# Mutating a minibinder against 2,4-dihydroxyhept-2-ene-1,7-dioic acid aldolase

The target is 2,4-dihydroxyhept-2-ene-1,7-dioic acid aldolase from Neisseriales, possibly a single domain of it.

Target sequence: MLSSRAQLTTPNADKVLYKLCKHYALKVPVEFDSHQAHVHFPIGECRIQRQDDTLDMICAADAADKLAKIEFIMDEHLGLMAKTPDLKLDWAKAE

Starting binder: EDEDEILERLEDFVERVMEVLYKKFGGDKKKLVKEAKEMVKKKIKEEYGEDAEDLIDYAKAFVTFLMIFMPAFNQ

Predicted starting complex, target first:
Amino acid sequence: MLSSRAQLTTPNADKVLYKLCKHYALKVPVEFDSHQAHVHFPIGECRIQRQDDTLDMICAADAADKLAKIEFIMDEHLGLMAKTPDLKLDWAKAE
Amino acid sequence: EDEDEILERLEDFVERVMEVLYKKFGGDKKKLVKEAKEMVKKKIKEEYGEDAEDLIDYAKAFVTFLMIFMPAFNQ
């Protein structure tokens, strides 16, 4: 299992988390509340923790190309929800 | 409340756009994504006006979501 982590600090992190999870839940299984989320993509998963204005994310997949796709979509969607176009998070290998 | 209804309709609309364009472009994923993003941008501006930037961004994101995660569009 390959995993990576990234962090986003944004003024409206609670709204960003809510918007992200609400939209994903229409298409994939998501368990979430105002402080945490677990998103079940077909090719992997992401876990998100919110503390104040900071979102801490850990994503995992069983192949590097799958993990890269999840990182790409998370960058794109978080950038949209946080009004930060061209967002590229610093995804770091996690163990 | 109205936001949830708008987003659901938008997702249905994006799915219909992807279905139509997939028939036109088949497995050319680069062309499909490009044309889908352009079409959703035009239609959302027509329906919701100049202040639709957030809806356009969401629709573009949903195009890439469908391409990556939905089997019907990643063949």

All structures and effects on binding described here come from computation, not from measurement.

## Round 1: Phe65Arg

The starting design is the first reference. Phe65, in the binder's third helix, packs against the target's Tyr24, Lys27 and His77. Replacing it with arginine is predicted to be harmful. The variant cannot be placed reliably on the target, probably because a flexible cation fills this partly aromatic site poorly and sits uncomfortably beside Lys27.

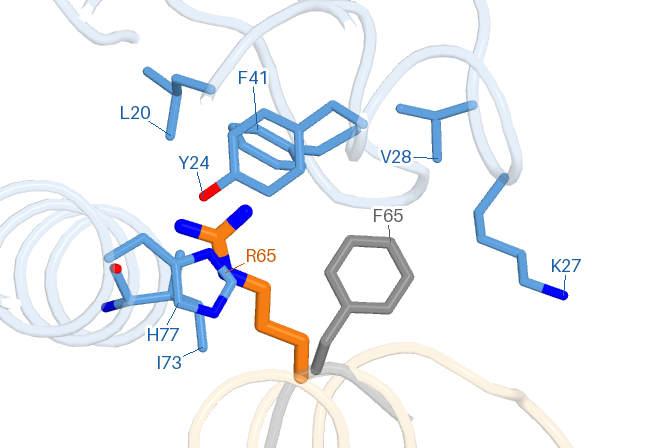
Phe65Arg laid onto the earlier design's pose, with the old side chain gray, the new one orange and target residues, including Tyr24, Lys27 and His77, blue. These views use one predicted model apiece and draw its polar contacts as dashes; only those that persist from model to model count as bonds in the text.

## Round 2: Leu7Phe

Leu7, in the binder's first helix, rests on target His23. A phenylalanine here is predicted to be neutral. The ring makes no lasting contact with the target, which suggests that the leucine's packing is dispensable.

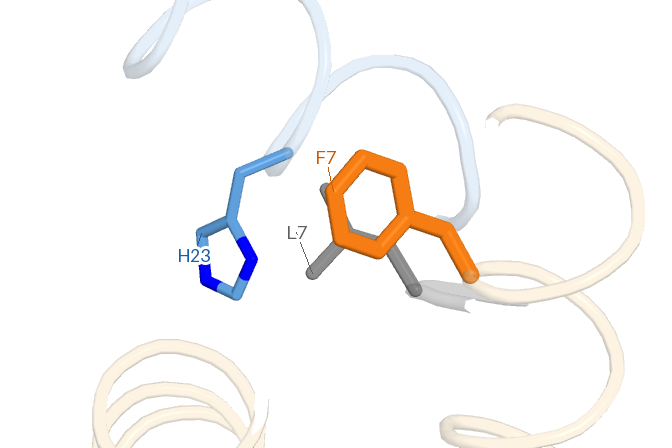
Leu7Phe beside target His23.

## Round 3: Ala61Arg

Binder Ala61, in the third helix, lies against target Glu76 and His77, and its backbone hydrogen-bonds to His77. Arginine is expected to hurt, and it leaves the binding pose uncertain. Although it could in principle pair with Glu76, such a close approach between the chains probably leaves no room for a long side chain.

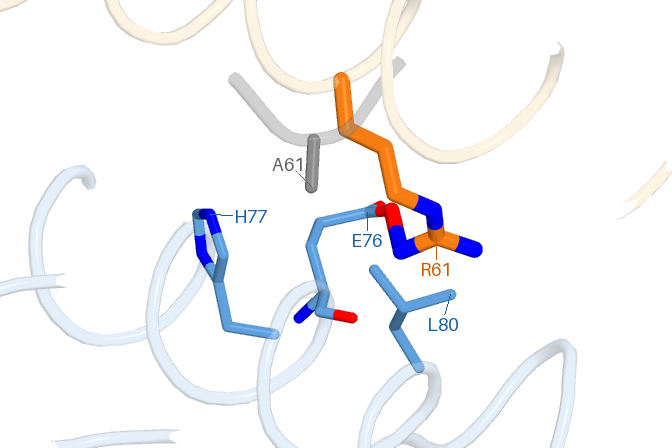
Ala61Arg with target Glu76, His77 and Leu80.

## Round 4: Lys37Leu

From the binder's second helix, Lys37 only grazes target Glu76. The change to leucine is predicted to be harmless. Leu37 has no consistent target contact, and binder Thr64 stops packing on Glu76. Neither contact seems to matter much in this reference.

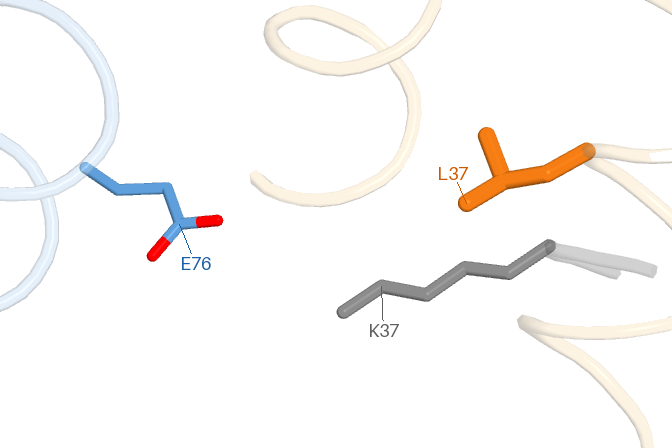
Lys37Leu near target Glu76.

## Round 5: Glu8His

Glu8, in the binder's first helix, brushes target Leu26. With histidine in its place, the predicted effect is neutral. The ring does pack on Leu26, but this added contact, probably at the rim of the interface, brings no clear gain.

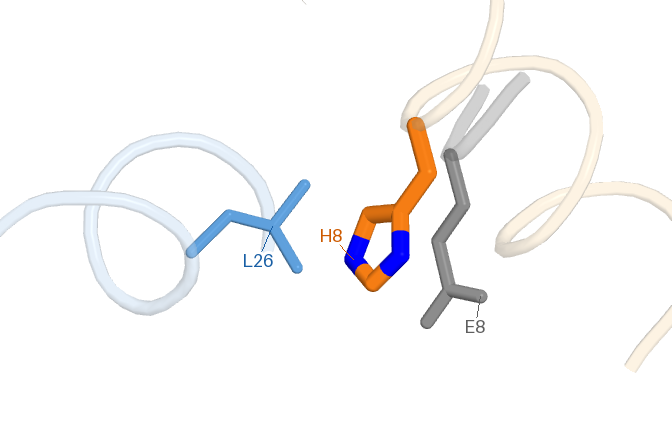
Glu8His next to target Leu26.

## Round 6: Lys60Ile

Binder Lys60, in the third helix, makes only glancing contact with target Glu76. Isoleucine is predicted to be harmless. The variant's pose is uncertain, however, so its contacts cannot explain the result, and the reference stays as it is.

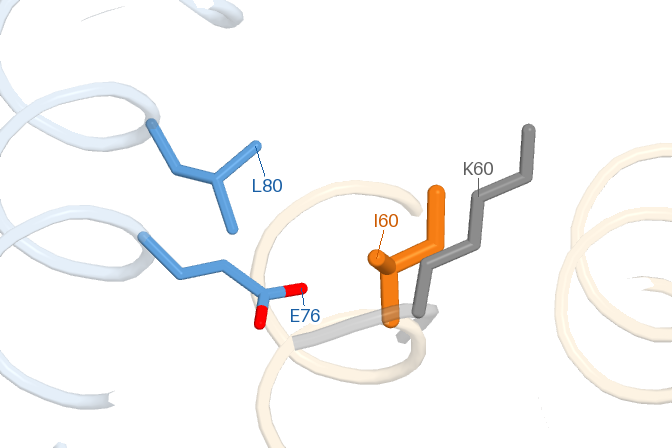
Lys60Ile with target Glu76 and Leu80.

## Round 7: Leu7Arg

Binder Leu7, which packs on target His23, now becomes arginine. This mutation is predicted to be deleterious, and no dependable pose emerges. Since phenylalanine gives up the same contact without penalty, the likelier problem is the arginine itself, which brings positive charge toward a target helix bearing Lys19, Lys22 and Lys27.

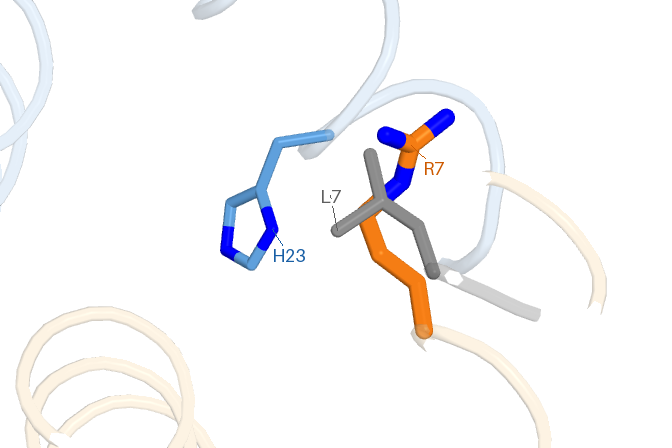
Leu7Arg beside target His23.

## Round 8: Glu8Asp

Aspartate shortens binder Glu8, which just reaches target Leu26, while keeping its charge. The mutation is expected neither to help nor to hurt. The variant's placement is doubtful, but together with the histidine result it suggests a tolerant position.

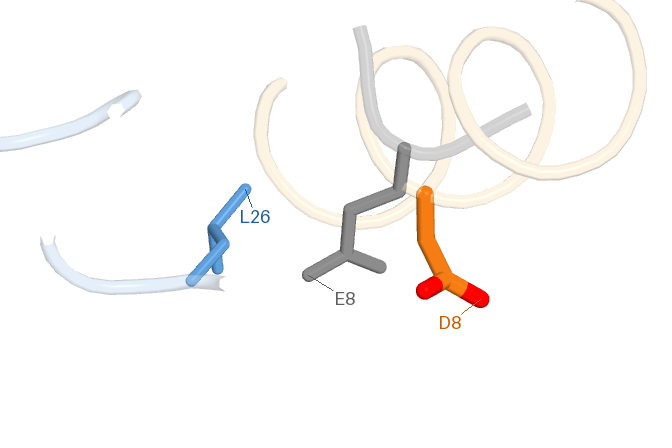
Glu8Asp next to target Leu26.

## Round 9: Asp4Trp

Early in the binder's first helix, Asp4 forms a salt bridge with target Lys22. Tryptophan is predicted to be harmful here. The binder no longer settles into a clear pose. Losing the charge pair is a plausible cause, though the bulk of the indole ring may also contribute.

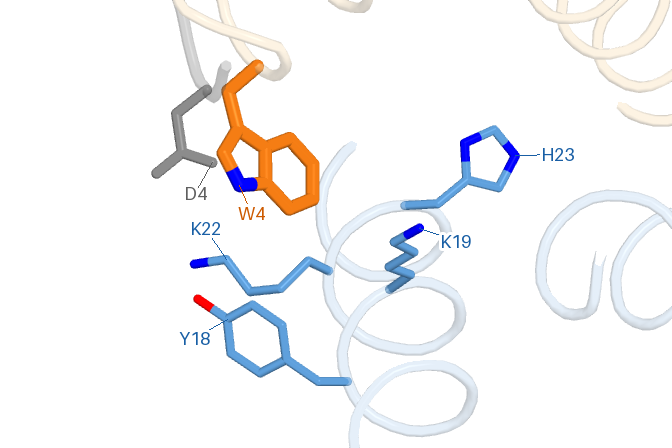
Asp4Trp with target Tyr18, Lys19, Lys22 and His23.

## Round 10: Asp57Arg

Asp57, in the binder's third helix, packs against target Leu80. Reversing its charge with arginine is predicted to be neutral. Arg57 hardly reaches Leu80, and binder Tyr58, Ala61 and Thr64 lose their packing on target His23, His77 and Glu76, respectively. Meanwhile, binder Glu3 gains a salt bridge to target Lys19, and binder Glu11 a hydrogen bond to His23. These gains and losses may roughly cancel.

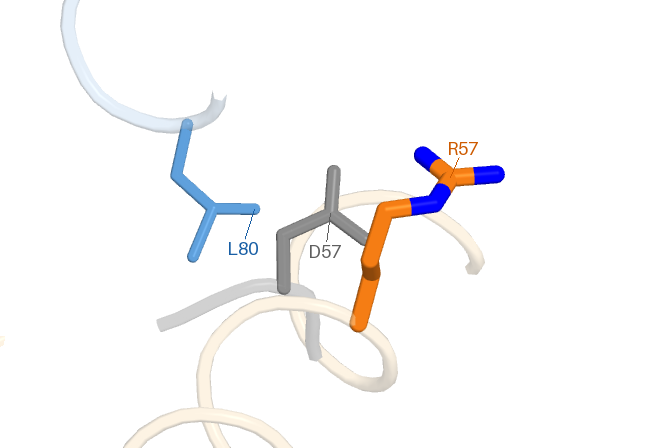
Asp57Arg near target Leu80.

## Round 11: Leu66Asp

Leu66, in the binder's third helix, has no persistent contact with the target. Mutating it to aspartate is predicted to be strongly beneficial, and the variant becomes the reference. Asp66 forms a salt bridge with target Lys27. Elsewhere, binder Glu3 hydrogen-bonds to target Tyr18, while binder Asp54 forms a salt bridge with target Lys19 and binder Tyr58 packs against that same lysine. Turning an idle hydrophobic residue into a partner for Lys27 probably helps seat the binder along this whole lysine-rich helix.

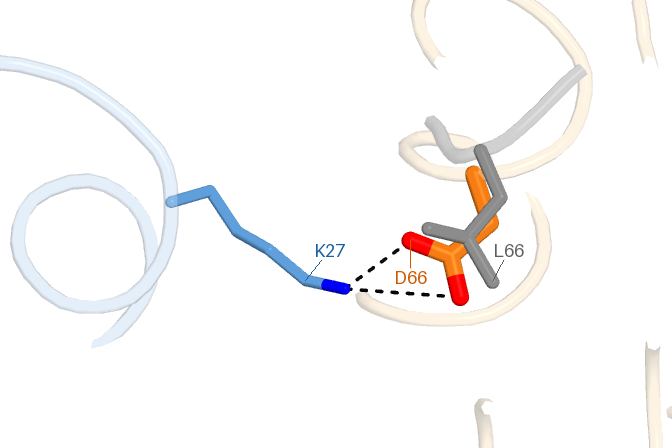
Leu66Asp with target Lys27.

## Round 12: Tyr58Gln

In the new reference, Tyr58 of the binder's third helix packs on target Lys19, His23 and Met81. Glutamine is expected to hurt. It keeps the Met81 contact and hydrogen-bonds to His23, but no longer packs on Lys19. Binder Glu3 also loses its bond to target Tyr18, and binder Lys60 its packing on target Leu80. New packing by binder Leu7 and Glu8 on target Leu26, and by binder Asp57 on Leu80, does not compensate. A slim amide probably cannot replace the ring's broad surface.

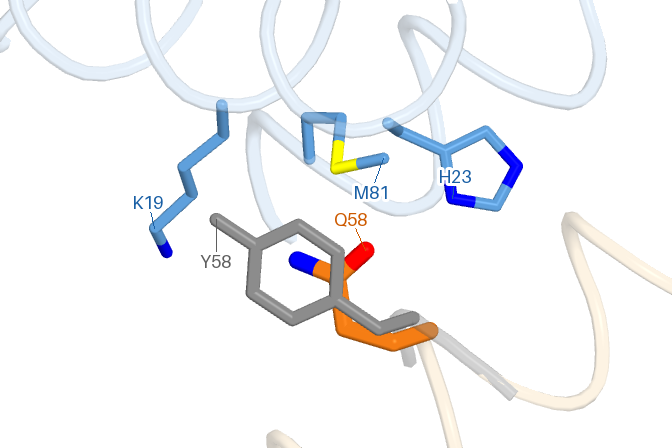
Tyr58Gln with target Lys19, His23 and Met81.

## Round 13: Glu15Lys

Glu15, in the binder's first helix, pairs with target Lys27 in the starting design but has no stable contact in the current reference. A switch to lysine is predicted to be harmless and is not carried forward. The new lysine also stays free of the target, while binder Leu7 gains packing on target Lys22 and Leu26. With binder Asp66 serving Lys27, the acid at position 15 is apparently unnecessary.

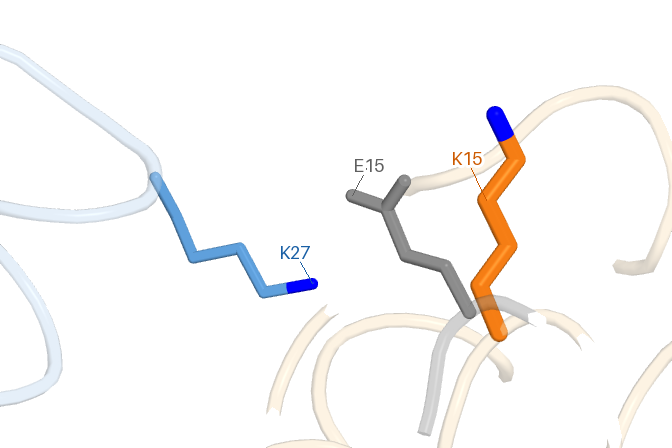
Glu15Lys near target Lys27.

## Round 14: Ile68Val

Toward the end of the binder's third helix, Ile68 packs on target Phe72 and Ile73. Trimming it to valine is predicted to be helpful, so this variant takes over as the reference. Val68 keeps the same partners. Binder Leu7 gains packing on target Lys22, and binder Asp54 loses a salt bridge to target Lys83. The smaller side chain may fit the hydrophobic patch more easily, but the contacts alone do not explain the gain.

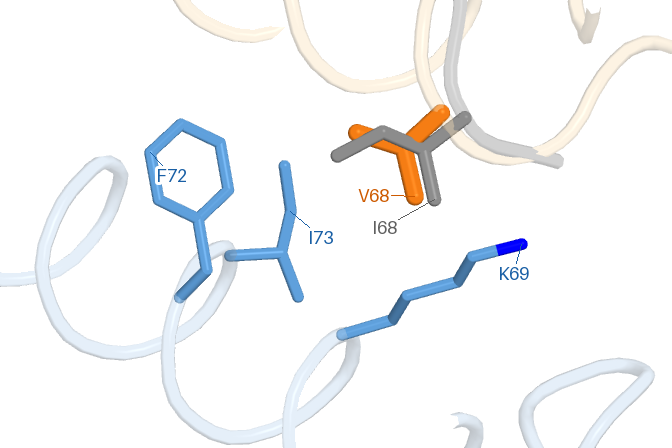
Ile68Val with target Lys69, Phe72 and Ile73.

## Round 15: Tyr58Gln

With Val68 in place, binder Tyr58 still lies against target Lys19, His23 and Met81. Glutamine in this background is predicted to be severely deleterious. It again hydrogen-bonds to His23 and packs on Met81, leaving Lys19. Binder Glu3 loses its bond to target Tyr18, and binder Glu53 and Asp54 lose salt bridges to target Lys83 and Lys15, respectively. The ring may therefore steady the surrounding polar contacts as well as making its own.

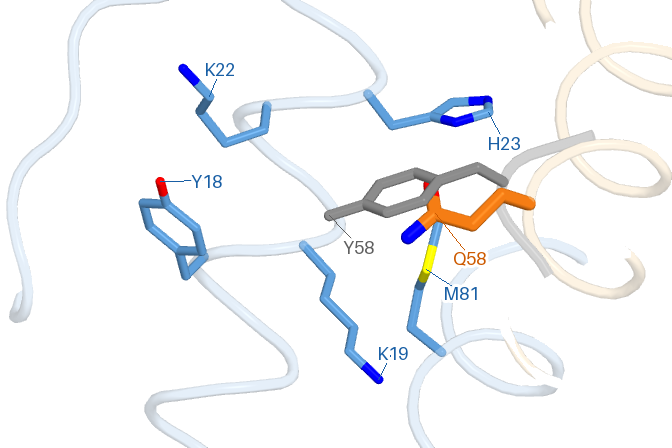
Tyr58Gln among target Tyr18, Lys19, Lys22, His23 and Met81.

## Round 16: Asp2Ser

Asp2 sits in a loop at the binder's N-terminus, with no regular target contact. Serine is expected to help, and it joins Asp66 and Val68 in the reference. Ser2 does not engage the target either, so the contacts offer no explanation. An effect on the start of the binder's acidic first helix is possible.

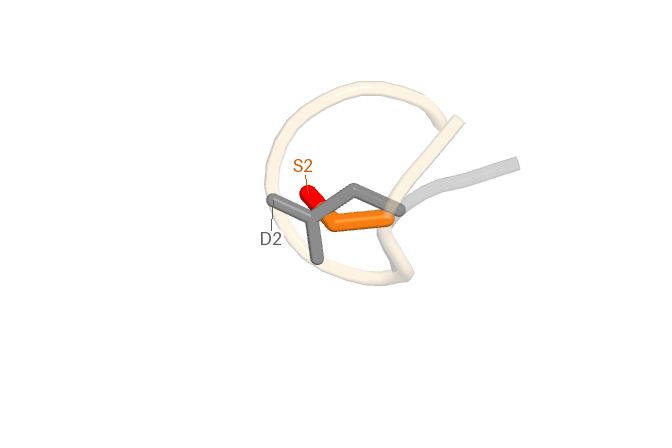
Asp2Ser, with no target residue close enough to be drawn.

## Round 17: Tyr58Gln

In the reference carrying Ser2, glutamine replaces binder Tyr58 and its packing on target Lys19, His23 and Met81. The predicted effect is harmful. Gln58 bonds to His23 and touches Met81 as before. Binder Val68 gains packing on target Lys69, but binder Glu3, Asp54 and Asp57 lose contacts with target Tyr18, Lys19 and Lys83, respectively. The Lys19 packing and the Tyr18 bond disappear in every background tested, which supports an organizing role for the tyrosine.

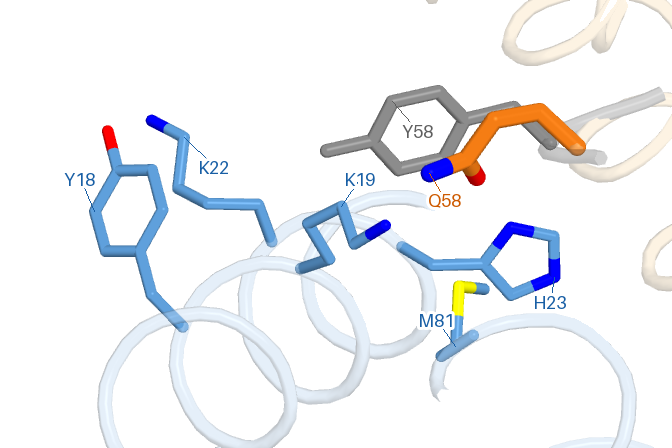
Tyr58Gln with target Tyr18, Lys19, Lys22, His23 and Met81.

## Round 18: Lys60Leu

Binder Lys60 now packs against target Leu80. Leucine at this position is predicted to be deleterious and is not kept. It still packs on Leu80, and binder Tyr58 gains contact with target Lys22. However, binder Lys37 loses its salt bridge to target Glu76, and binder Thr64 its packing there. Because isoleucine at position 60 is tolerated in the starting design, the cost may reflect a disturbance around Glu76 in this later reference rather than a strict need for lysine.

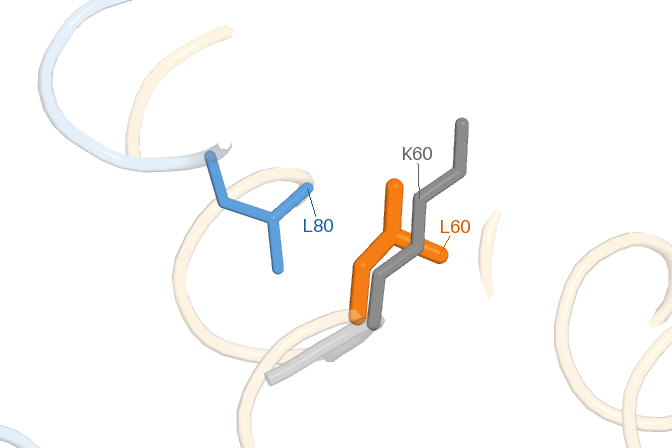
Lys60Leu beside target Leu80.

## The final design

The best design carries Asp2Ser, Leu66Asp and Ile68Val. It is predicted to bind far better than the starting design, and its interface is modelled with confidence.

Final binder: ESEDEILERLEDFVERVMEVLYKKFGGDKKKLVKEAKEMVKKKIKEEYGEDAEDLIDYAKAFVTFDMVFMPAFNQ

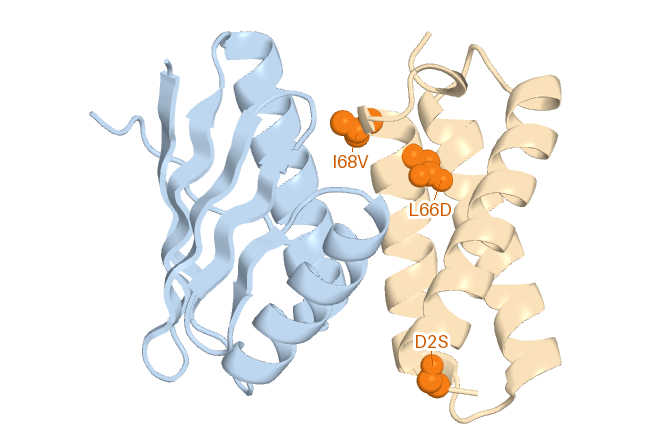
The whole final complex, with the target pale blue, the binder pale orange and the side chains that differ from the start as orange spheres.

## What this target wants from a binder

The predictions favor an interface carried by the binder's third helix, with aromatic rings at its core. Binder Tyr58 covers target Lys19, His23 and Met81, while binder Phe65 meets target Tyr24, Lys27, Val28, Phe41 and His77. Binder Phe62 packs on target His23, Leu26 and Lys27, and binder Phe69 on target Phe41, Pro42, Ile43 and Ile73, although neither is tested by mutation. Modest side chains suit the positions between the rings: alanine at 61 against target His77, and valine at 68 against target Phe72 and Ile73.

Around that core, the predictions favor acids facing the target's lysines. The largest computed gain comes from binder Asp66, which pairs with target Lys27. Binder Asp4 pairs with target Lys22, binder Asp54 with target Lys15 and Lys19, and binder Glu11 adds another salt bridge to Lys27. Serine is preferred over aspartate at binder position 2, for unclear reasons.

The changes to avoid, by these predictions, are arginine at binder positions 7, 61 and 65, tryptophan at 4, glutamine at 58 and, in the final design, leucine at 60. Binder positions 8, 15, 37 and 57 tolerate the mutations tried in earlier references, though Lys37 and Asp57 form salt bridges with target Glu76 and Lys83 in the final complex and may be less forgiving there.